Interviewer: The target is phosphotriesterase from Pseudomonadota, with this sequence: MTSLKVYEWEEIIKTSYKKIKSGDIFCFALGSKKYGVGRIMTPNSLGHVVEIFDKVLTVPVVDFVSFERLGDPVILDSYSLFDRKAEGDWRIVAYESDYRPSNQESVRYVYGVADNVRLVDIFDNETSLTGSKRDYPSYSPMGDKDVKEMFRYFG

The starting minibinder is: SIVSEFLKVVKEYVLANPEKSSERVIELLEELLDGAEFDDISLEDYTELAEILFLVKENAKKRGDKEDARKAKYLYARASRPVLEKEIELENN

The two are predicted to dock like this:
């Protein structure tokens, strides 16, 4: 535990979209006494790129970050989840002021149709498609159900 | 269909007016996409919608209208997802 500012679950129920920032740590309800946990990495054109951690907490408290990732970073529909509270229960529970996203993330997202299919990195830099479209996750904002499906893979 | 005819009219307007503000076109297409979650639209209509949104995005970029370009890009990503998923599905067969 070093540069984390910790919040109580009841303290920050919603967060304005423009105030979501790199280093915000969030929890989201998975069920009775089950909470997922992740970190906001960087904003993009669709929402925010986040890492989801391979951990299910019994209480929504994070006072240090020492978790493995659950897959590659994903893009959240963060306006819908944190600001509008349209589905699920997603809340910021800590802030890691020294956090900065790595510029060496290898994940690329694919979008577009026909001759305009592009690959996009976590910073919204686009390149031409290399390889097969099927080898890349979609450049698409993930909602509550999408992220919860990541956990069905591990039970 | 009504959606197909609407998209045809919008596409003709966008092609004829690349230098004009996209604000209203973006609003109309966002409403269409939001409504598609209630009533399914055909894959052909998603494809046409994605093509129109690509043009709107590129036109806004050329004008230097960053907000219109961002909004169009967001809608383009949403509209293209069903099309891209179908293309990937066909590659697997």
């Amino acid at each position: 535990m070093t540069s984390l500012k910790v919040y109580e679950w009841e303290e920050i129920i919603k967060t304005s979209y423009k105030k979501i920032k790199s280093g915000d740590i969030f929890c989201f309800a998975l069920g009775s006494k089950k909470y997922g946990v992740g970190r906001i990495m960087t904003p993009n054109s669709l929402g925010h790129v986040v890492e989801i951690f391979d951990k299910v907490l019994t209480v929504p408290v994070v006072d240090f970050v020492s978790f493995e990732r659950l897959g590659d970073p994903v893009i959240l529909d963060s306006y819908s989840l944190f600001d509008r509270k349209a589905e699920g229960d997603w809340r910021i529970v800590a802030y890691e002021s020294d956090y900065r996203p790595s510029n060496q993330e290898s994940v690329r997202y694919v979008y577009g149709v026909a001759d305009n299919v592009r690959l996009v990195d976590i910073f919204d830099n686009e390149t031409s498609l290399t390889g097969s479209k099927r080898d890349y996750p979609s450049y698409s904002p993930m909602g509550d159900k999408d992220v919860k499906e990541m956990f069905r893979y591990f039970g | 269909s009504i959606v197909s005819e609407f998209l045809k009219v919008v596409k003709e307007y966008v092609l004829a007016n690349p230098e004009k503000s996209s604000e209203r076109v973006i609003e109309l297409l966002e409403e269409l996409l939001d409504g598609a979650e209630f009533d399914d639209i055909s894959l052909e209509d998603y494809t046409e919608l994605a093509e129109i949104l690509f043009l709107v995005k590129e036109n806004a970029k050329k004008r230097g209208d960053k907000e219109d370009a961002r909004k169009a890009k967001y809608l383009y990503a949403r509209a293209s997802r069903p099309v891209l998923e179908k293309e990937i599905e066909l590659e697997n067969n």

Designer: Every structure and outcome here is a computed prediction, and none has been tested by experiment.

Interviewer: Does p.Ala77Ser make the binder bind the target better?

Designer: No, it is predicted to bind worse. Ala77, on the binder's fourth helix, rests against the target's Leu46 and Tyr111. Serine keeps Tyr111 and adds a hydrogen bond to the backbone of target Tyr139, but loses Leu46. A hydroxyl may be a poor fit in this nonpolar spot, so the starting sequence remains the working design.

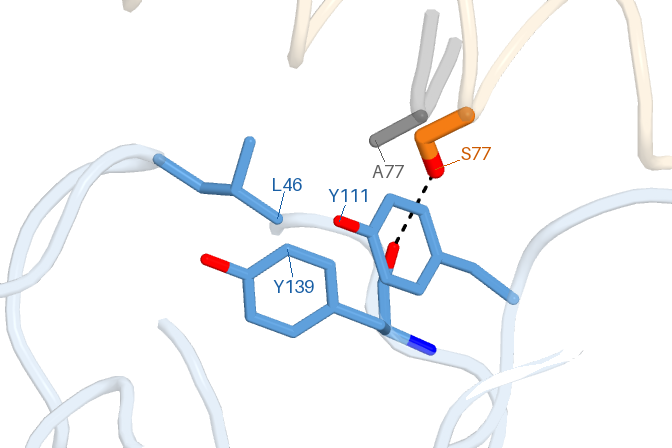
The p.Ala77Ser replacement, with the old side chain in gray, the new one in orange, and target Leu46, Tyr111 and Tyr139 in blue. The close-ups each come from a single predicted structure, whose polar contacts are dashed; some don't hold up in repeat predictions, and the text doesn't count them.

Interviewer: Weaker or stronger: the binder with p.Lys73Leu?

Designer: Weaker, in the prediction. Lys73, on the same helix, lies against target Ser45, Tyr111 and Tyr139 and forms salt bridges with Asp124 and Glu126. Leucine keeps only the tyrosines. The binder shifts, gaining some packing through its third helix, but its Tyr76 and Ser80 lose their hydrogen bonds to the target backbone. The charge probably helps hold the binder in place, and lysine stays.

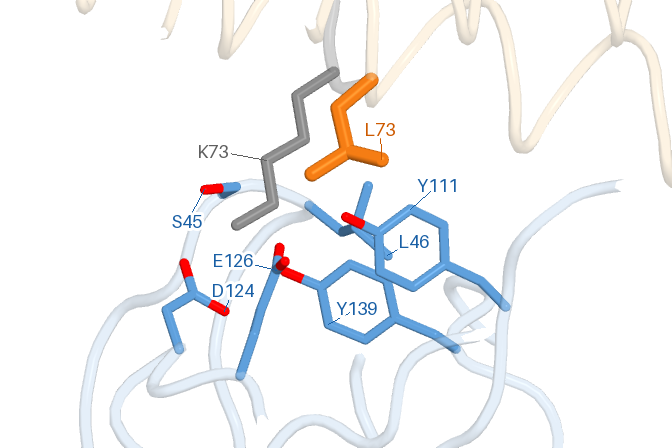
The p.Lys73Leu replacement near target Ser45, Tyr111, Asp124, Glu126 and Tyr139.

Interviewer: Does p.Phe54Asn make this binder stickier?

Designer: No, it is modelled as about equally sticky. Phe54, on the third helix, leans on target Asn116, which asparagine only grazes. Elsewhere, binder Leu84 trades target Val110 for Val117, and binder Ala77 loses target Leu46. The ring seems dispensable in this variant, but the replacement is not kept.

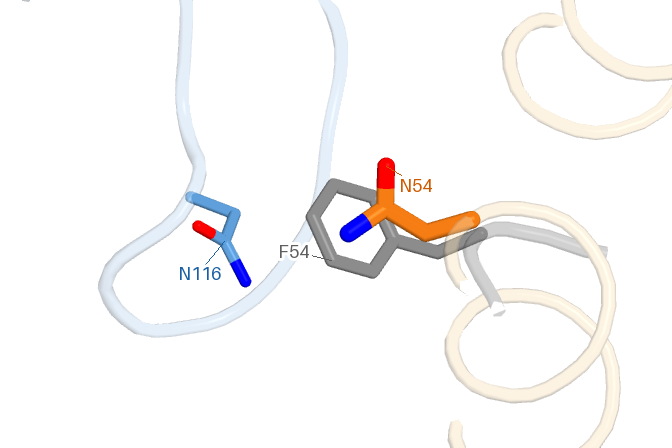
The p.Phe54Asn replacement beside target Asn116.

Interviewer: Judge the p.Ile88Ala variant: does binding drop?

Designer: No, predicted binding holds steady. Ile88, late in the fourth helix, touches target Lys133 and Arg134, while alanine reaches only Arg134. Binder Glu91 also exchanges its salt bridge with Lys133 for a hydrogen bond to target Ser132. Bulk here appears to matter little, and the working design is unchanged.

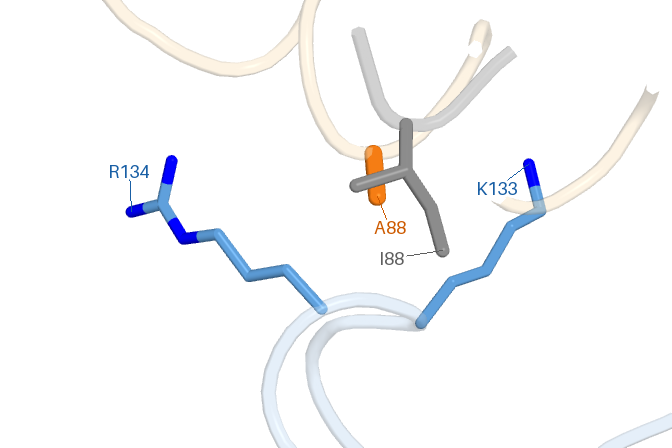
The p.Ile88Ala replacement with target Lys133 and Arg134.

Interviewer: Does p.Glu51Lys improve binding?

Designer: Yes, computed binding goes up. Glu51, on the third helix, has no lasting contact with the target. Lysine just brushes target Val113, and binder Ala77 gains contact with target Tyr139. Those are small changes, so the charge reversal itself may be what helps, although no salt bridge appears. Lys51 joins the working design.

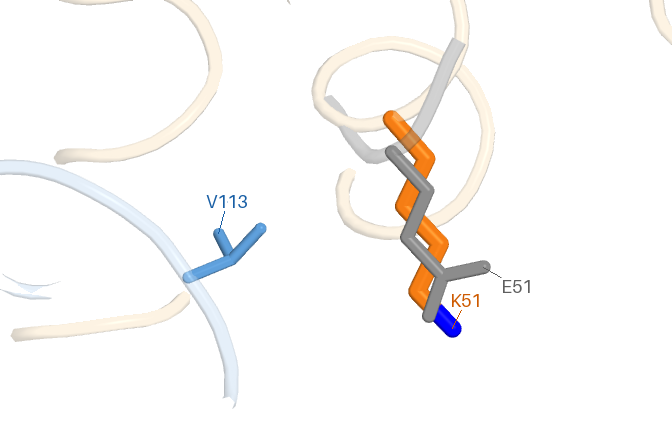
The p.Glu51Lys replacement near target Val113.

Interviewer: Is binding weaker or stronger with p.Glu31Phe?

Designer: Neither, by the prediction. Position 31 is on the binder's second helix, where neither glutamate nor phenylalanine keeps in touch with the target. The ring finds no partner across the interface, and Glu31 stays.

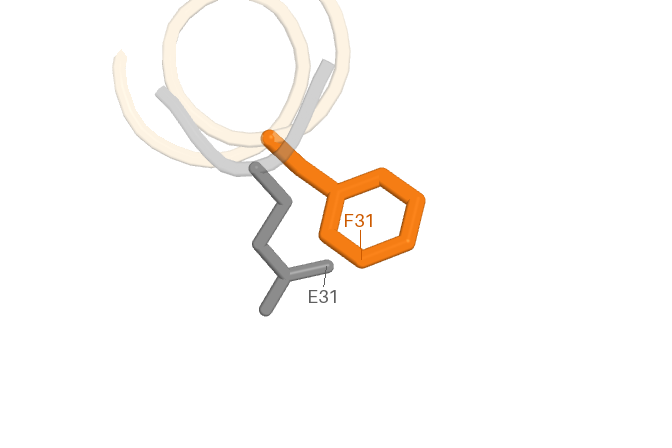
The p.Glu31Phe replacement, with no target residue close enough to draw.

Interviewer: Is the binder stickier with p.Phe54Asp?

Designer: No, it is predicted to be far less sticky. Aspartate hardly reaches target Asn116, where the ring rests, and binder Lys73 loses a hydrogen bond to target Ser45. Asparagine is similar in size and is tolerated in the starting design, so the negative charge is the likely problem. Phe54 remains.

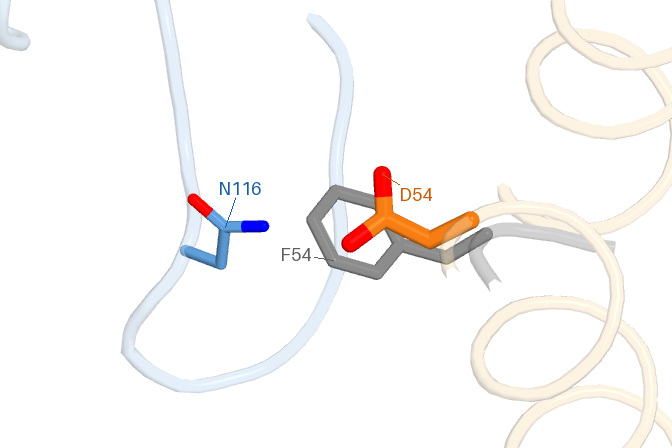
The p.Phe54Asp replacement beside target Asn116.

Interviewer: Take the p.Ile88Asp variant: does binding drop?

Designer: Yes, modelled binding drops. Aspartate keeps contact with target Arg134 and forms a salt bridge to it, but lets go of Lys133. Farther off, binder Arg70 loses target Ser45, and binder Ala77 loses target Tyr139. Alanine also gives up Lys133 without harm, so those distant losses, or aspartate's poor fit in helices, may outweigh the new bridge. Ile88 stays.

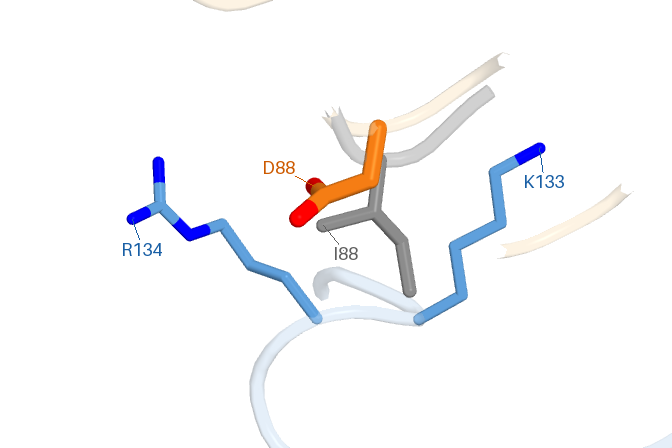
The p.Ile88Asp replacement with target Lys133 and Arg134.

Interviewer: Does p.Tyr46Leu make it bind better?

Designer: Yes, predicted binding rises. Neither tyrosine nor leucine at this third-helix position has a stable target contact, and binder Arg81 even loses its hydrogen bond to target Ser140. The contacts don't explain the gain, though leucine might suit the binder's own fold better. The working design now carries p.Tyr46Leu + p.Glu51Lys.

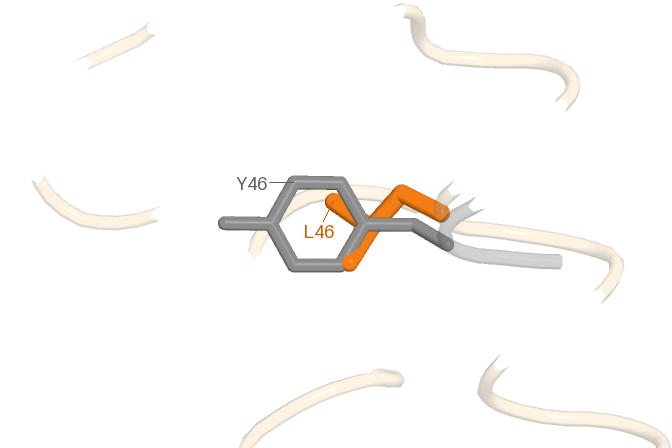
The p.Tyr46Leu replacement, with no target residue near enough to show.

Interviewer: Weaker or stronger with p.Val83Lys?

Designer: Much weaker, as computed. Val83, on the fourth helix, sits against target Val113, a pairing of small nonpolar side chains. With lysine, the binder cannot be placed reliably on the target, so its contacts are unknown. A long, charged side chain plausibly disrupts that pairing, and valine is retained.

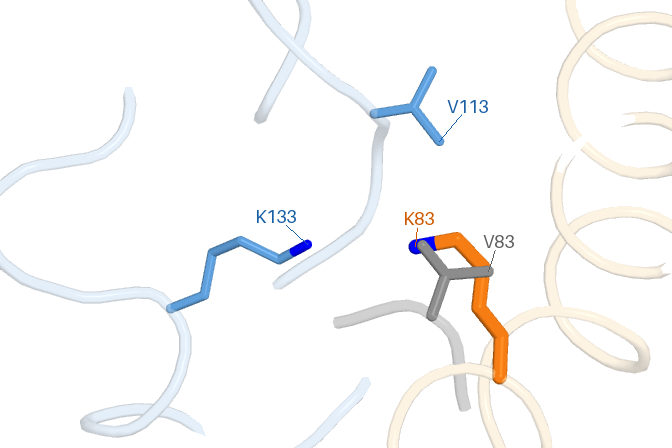
The p.Val83Lys replacement near target Val113 and Lys133.

Interviewer: Does p.Lys73Trp make the binder stickier?

Designer: No, it is expected to be far less sticky. In the working design, Lys73 hydrogen-bonds to target Ser45, lies along Tyr111 and Tyr139, and pairs with Glu126. Tryptophan gives no trustworthy arrangement of the complex. Like leucine, it lacks the positive charge, and its bulk may also crowd the site. Lysine stays.

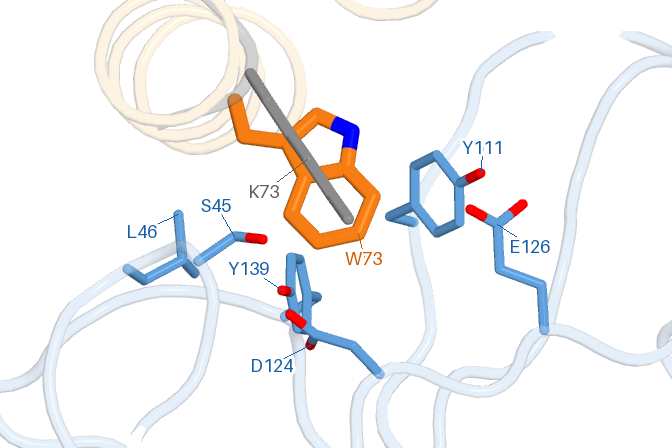
The p.Lys73Trp replacement near target Ser45, Tyr111, Asp124, Glu126 and Tyr139.

Interviewer: Judge p.Lys51Asp: does binding fall?

Designer: Yes, predicted binding falls steeply. Lys51 skims target Val113 and Ala114, and aspartate skims only Val113. Binder Tyr74 loses contact with target Asp77, while binder Arg81 regains its hydrogen bond to target Ser140. Both acidic residues fare worse here than lysine, which suggests that charge matters more than direct contact. Lys51 is kept.

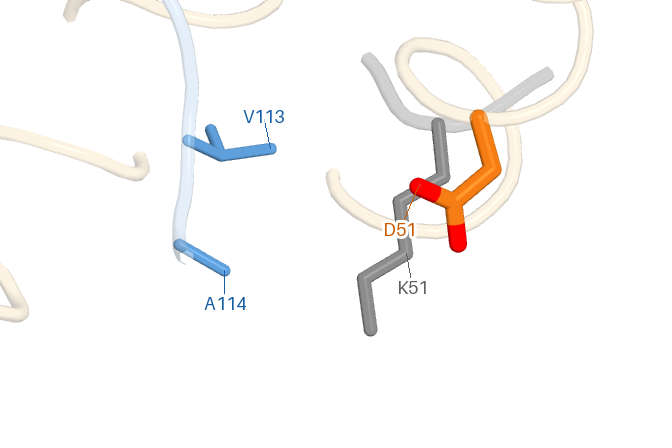
The p.Lys51Asp replacement near target Val113 and Ala114.

Interviewer: Does the binder do better with p.Phe54Ser?

Designer: No, it is modelled to bind worse. The ring's contact with target Asn116 dwindles to a faint touch. Asparagine does the same without a penalty, so that contact alone doesn't explain the result. Serine's smaller size or the changed working design could matter. Phe54 stays.

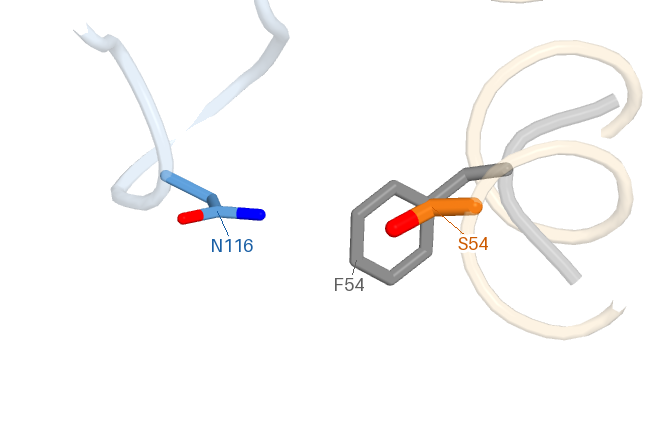
The p.Phe54Ser replacement beside target Asn116.

Interviewer: Weaker or stronger: the p.Tyr74Arg variant?

Designer: Neither, according to the prediction. Tyr74, on the fourth helix, contacts target Leu46, Asp77 and Pro141, with a hydrogen bond to Asp77. Arginine keeps only Leu46 of these and reaches target Tyr79. Binder Ala77 and Arg78 lose target Leu46 and Pro141 respectively, while binder Arg81 gains a hydrogen bond to target Ser140 and binder Leu84 meets target Val117. The exchanges seem to cancel, and tyrosine remains.

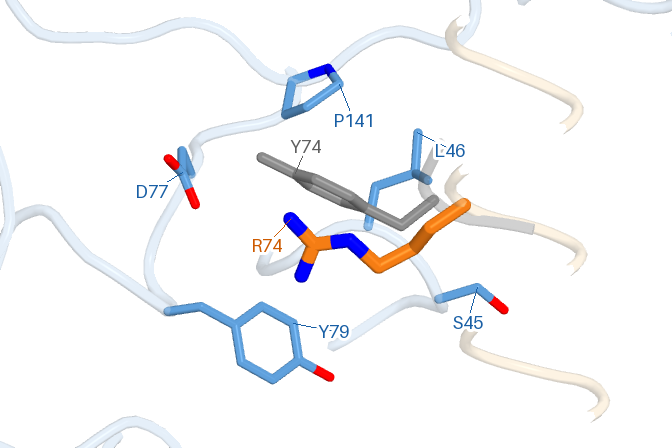
The p.Tyr74Arg replacement among target Leu46, Asp77, Tyr79 and Pro141.

Interviewer: Does p.Phe54Pro make it stickier?

Designer: No, it is predicted to be less sticky. Proline loses touch with target Asn116. Binder Ala50 also parts from target Val113, and the hydrogen bonds from binder Lys73 to target Ser45 and from binder Tyr76 to the Val113 backbone disappear. New contacts from binder Arg70, Arg81 and Glu87 apparently don't compensate. Proline cannot donate a backbone hydrogen bond and may distort the third helix. It is not kept.

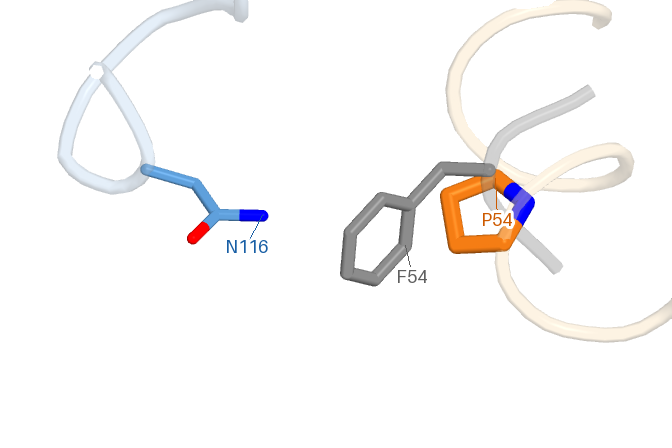
The p.Phe54Pro replacement beside target Asn116.

Interviewer: Which design comes out best overall?

Designer: The one with p.Tyr46Leu + p.Glu51Lys. It is predicted to bind better than the starting design, and its interface is modelled with confidence. Its sequence is: SIVSEFLKVVKEYVLANPEKSSERVIELLEELLDGAEFDDISLEDLTELAKILFLVKENAKKRGDKEDARKAKYLYARASRPVLEKEIELENN

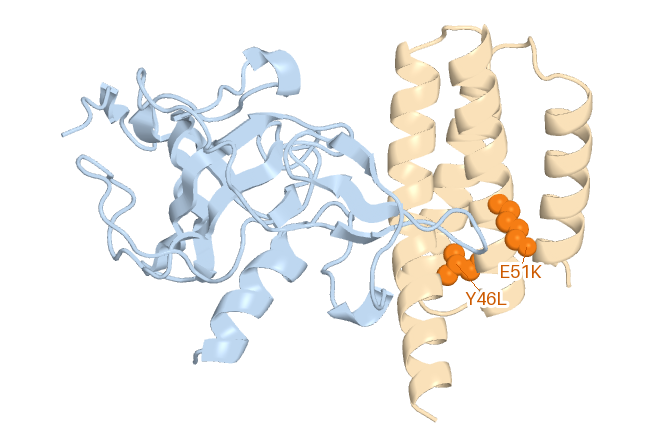
The whole final complex, with the target in pale blue, the binder in pale orange, and the side chains from p.Tyr46Leu + p.Glu51Lys as orange spheres.

Interviewer: What does this target want from a binder?

Designer: The predictions favor an interface carried by the binder's fourth helix. They prefer lysine at 73, running past target Tyr111 and Tyr139 to Glu126, alanine at 77 against target Leu46, and valine at 83 against target Val113. Binder Tyr76 and Ser80 hydrogen-bond to the target backbone, and binder Leu84, Glu87 and Glu91 engage target Lys133, though no variant tests these. There is some freedom at binder position 74, which accepts arginine, and at 88, which accepts alanine.

On the third helix, the predictions favor leucine at 46 and lysine at 51, despite little or no target contact, and phenylalanine at 54, with asparagine tolerated in the starting design. They disfavor aspartate at 51, 54 or 88, serine or proline at 54, leucine or tryptophan at 73, serine at 77, and lysine at 83. As positions 77 and 88 show, a new hydrogen bond or salt bridge can still come with weaker predicted binding.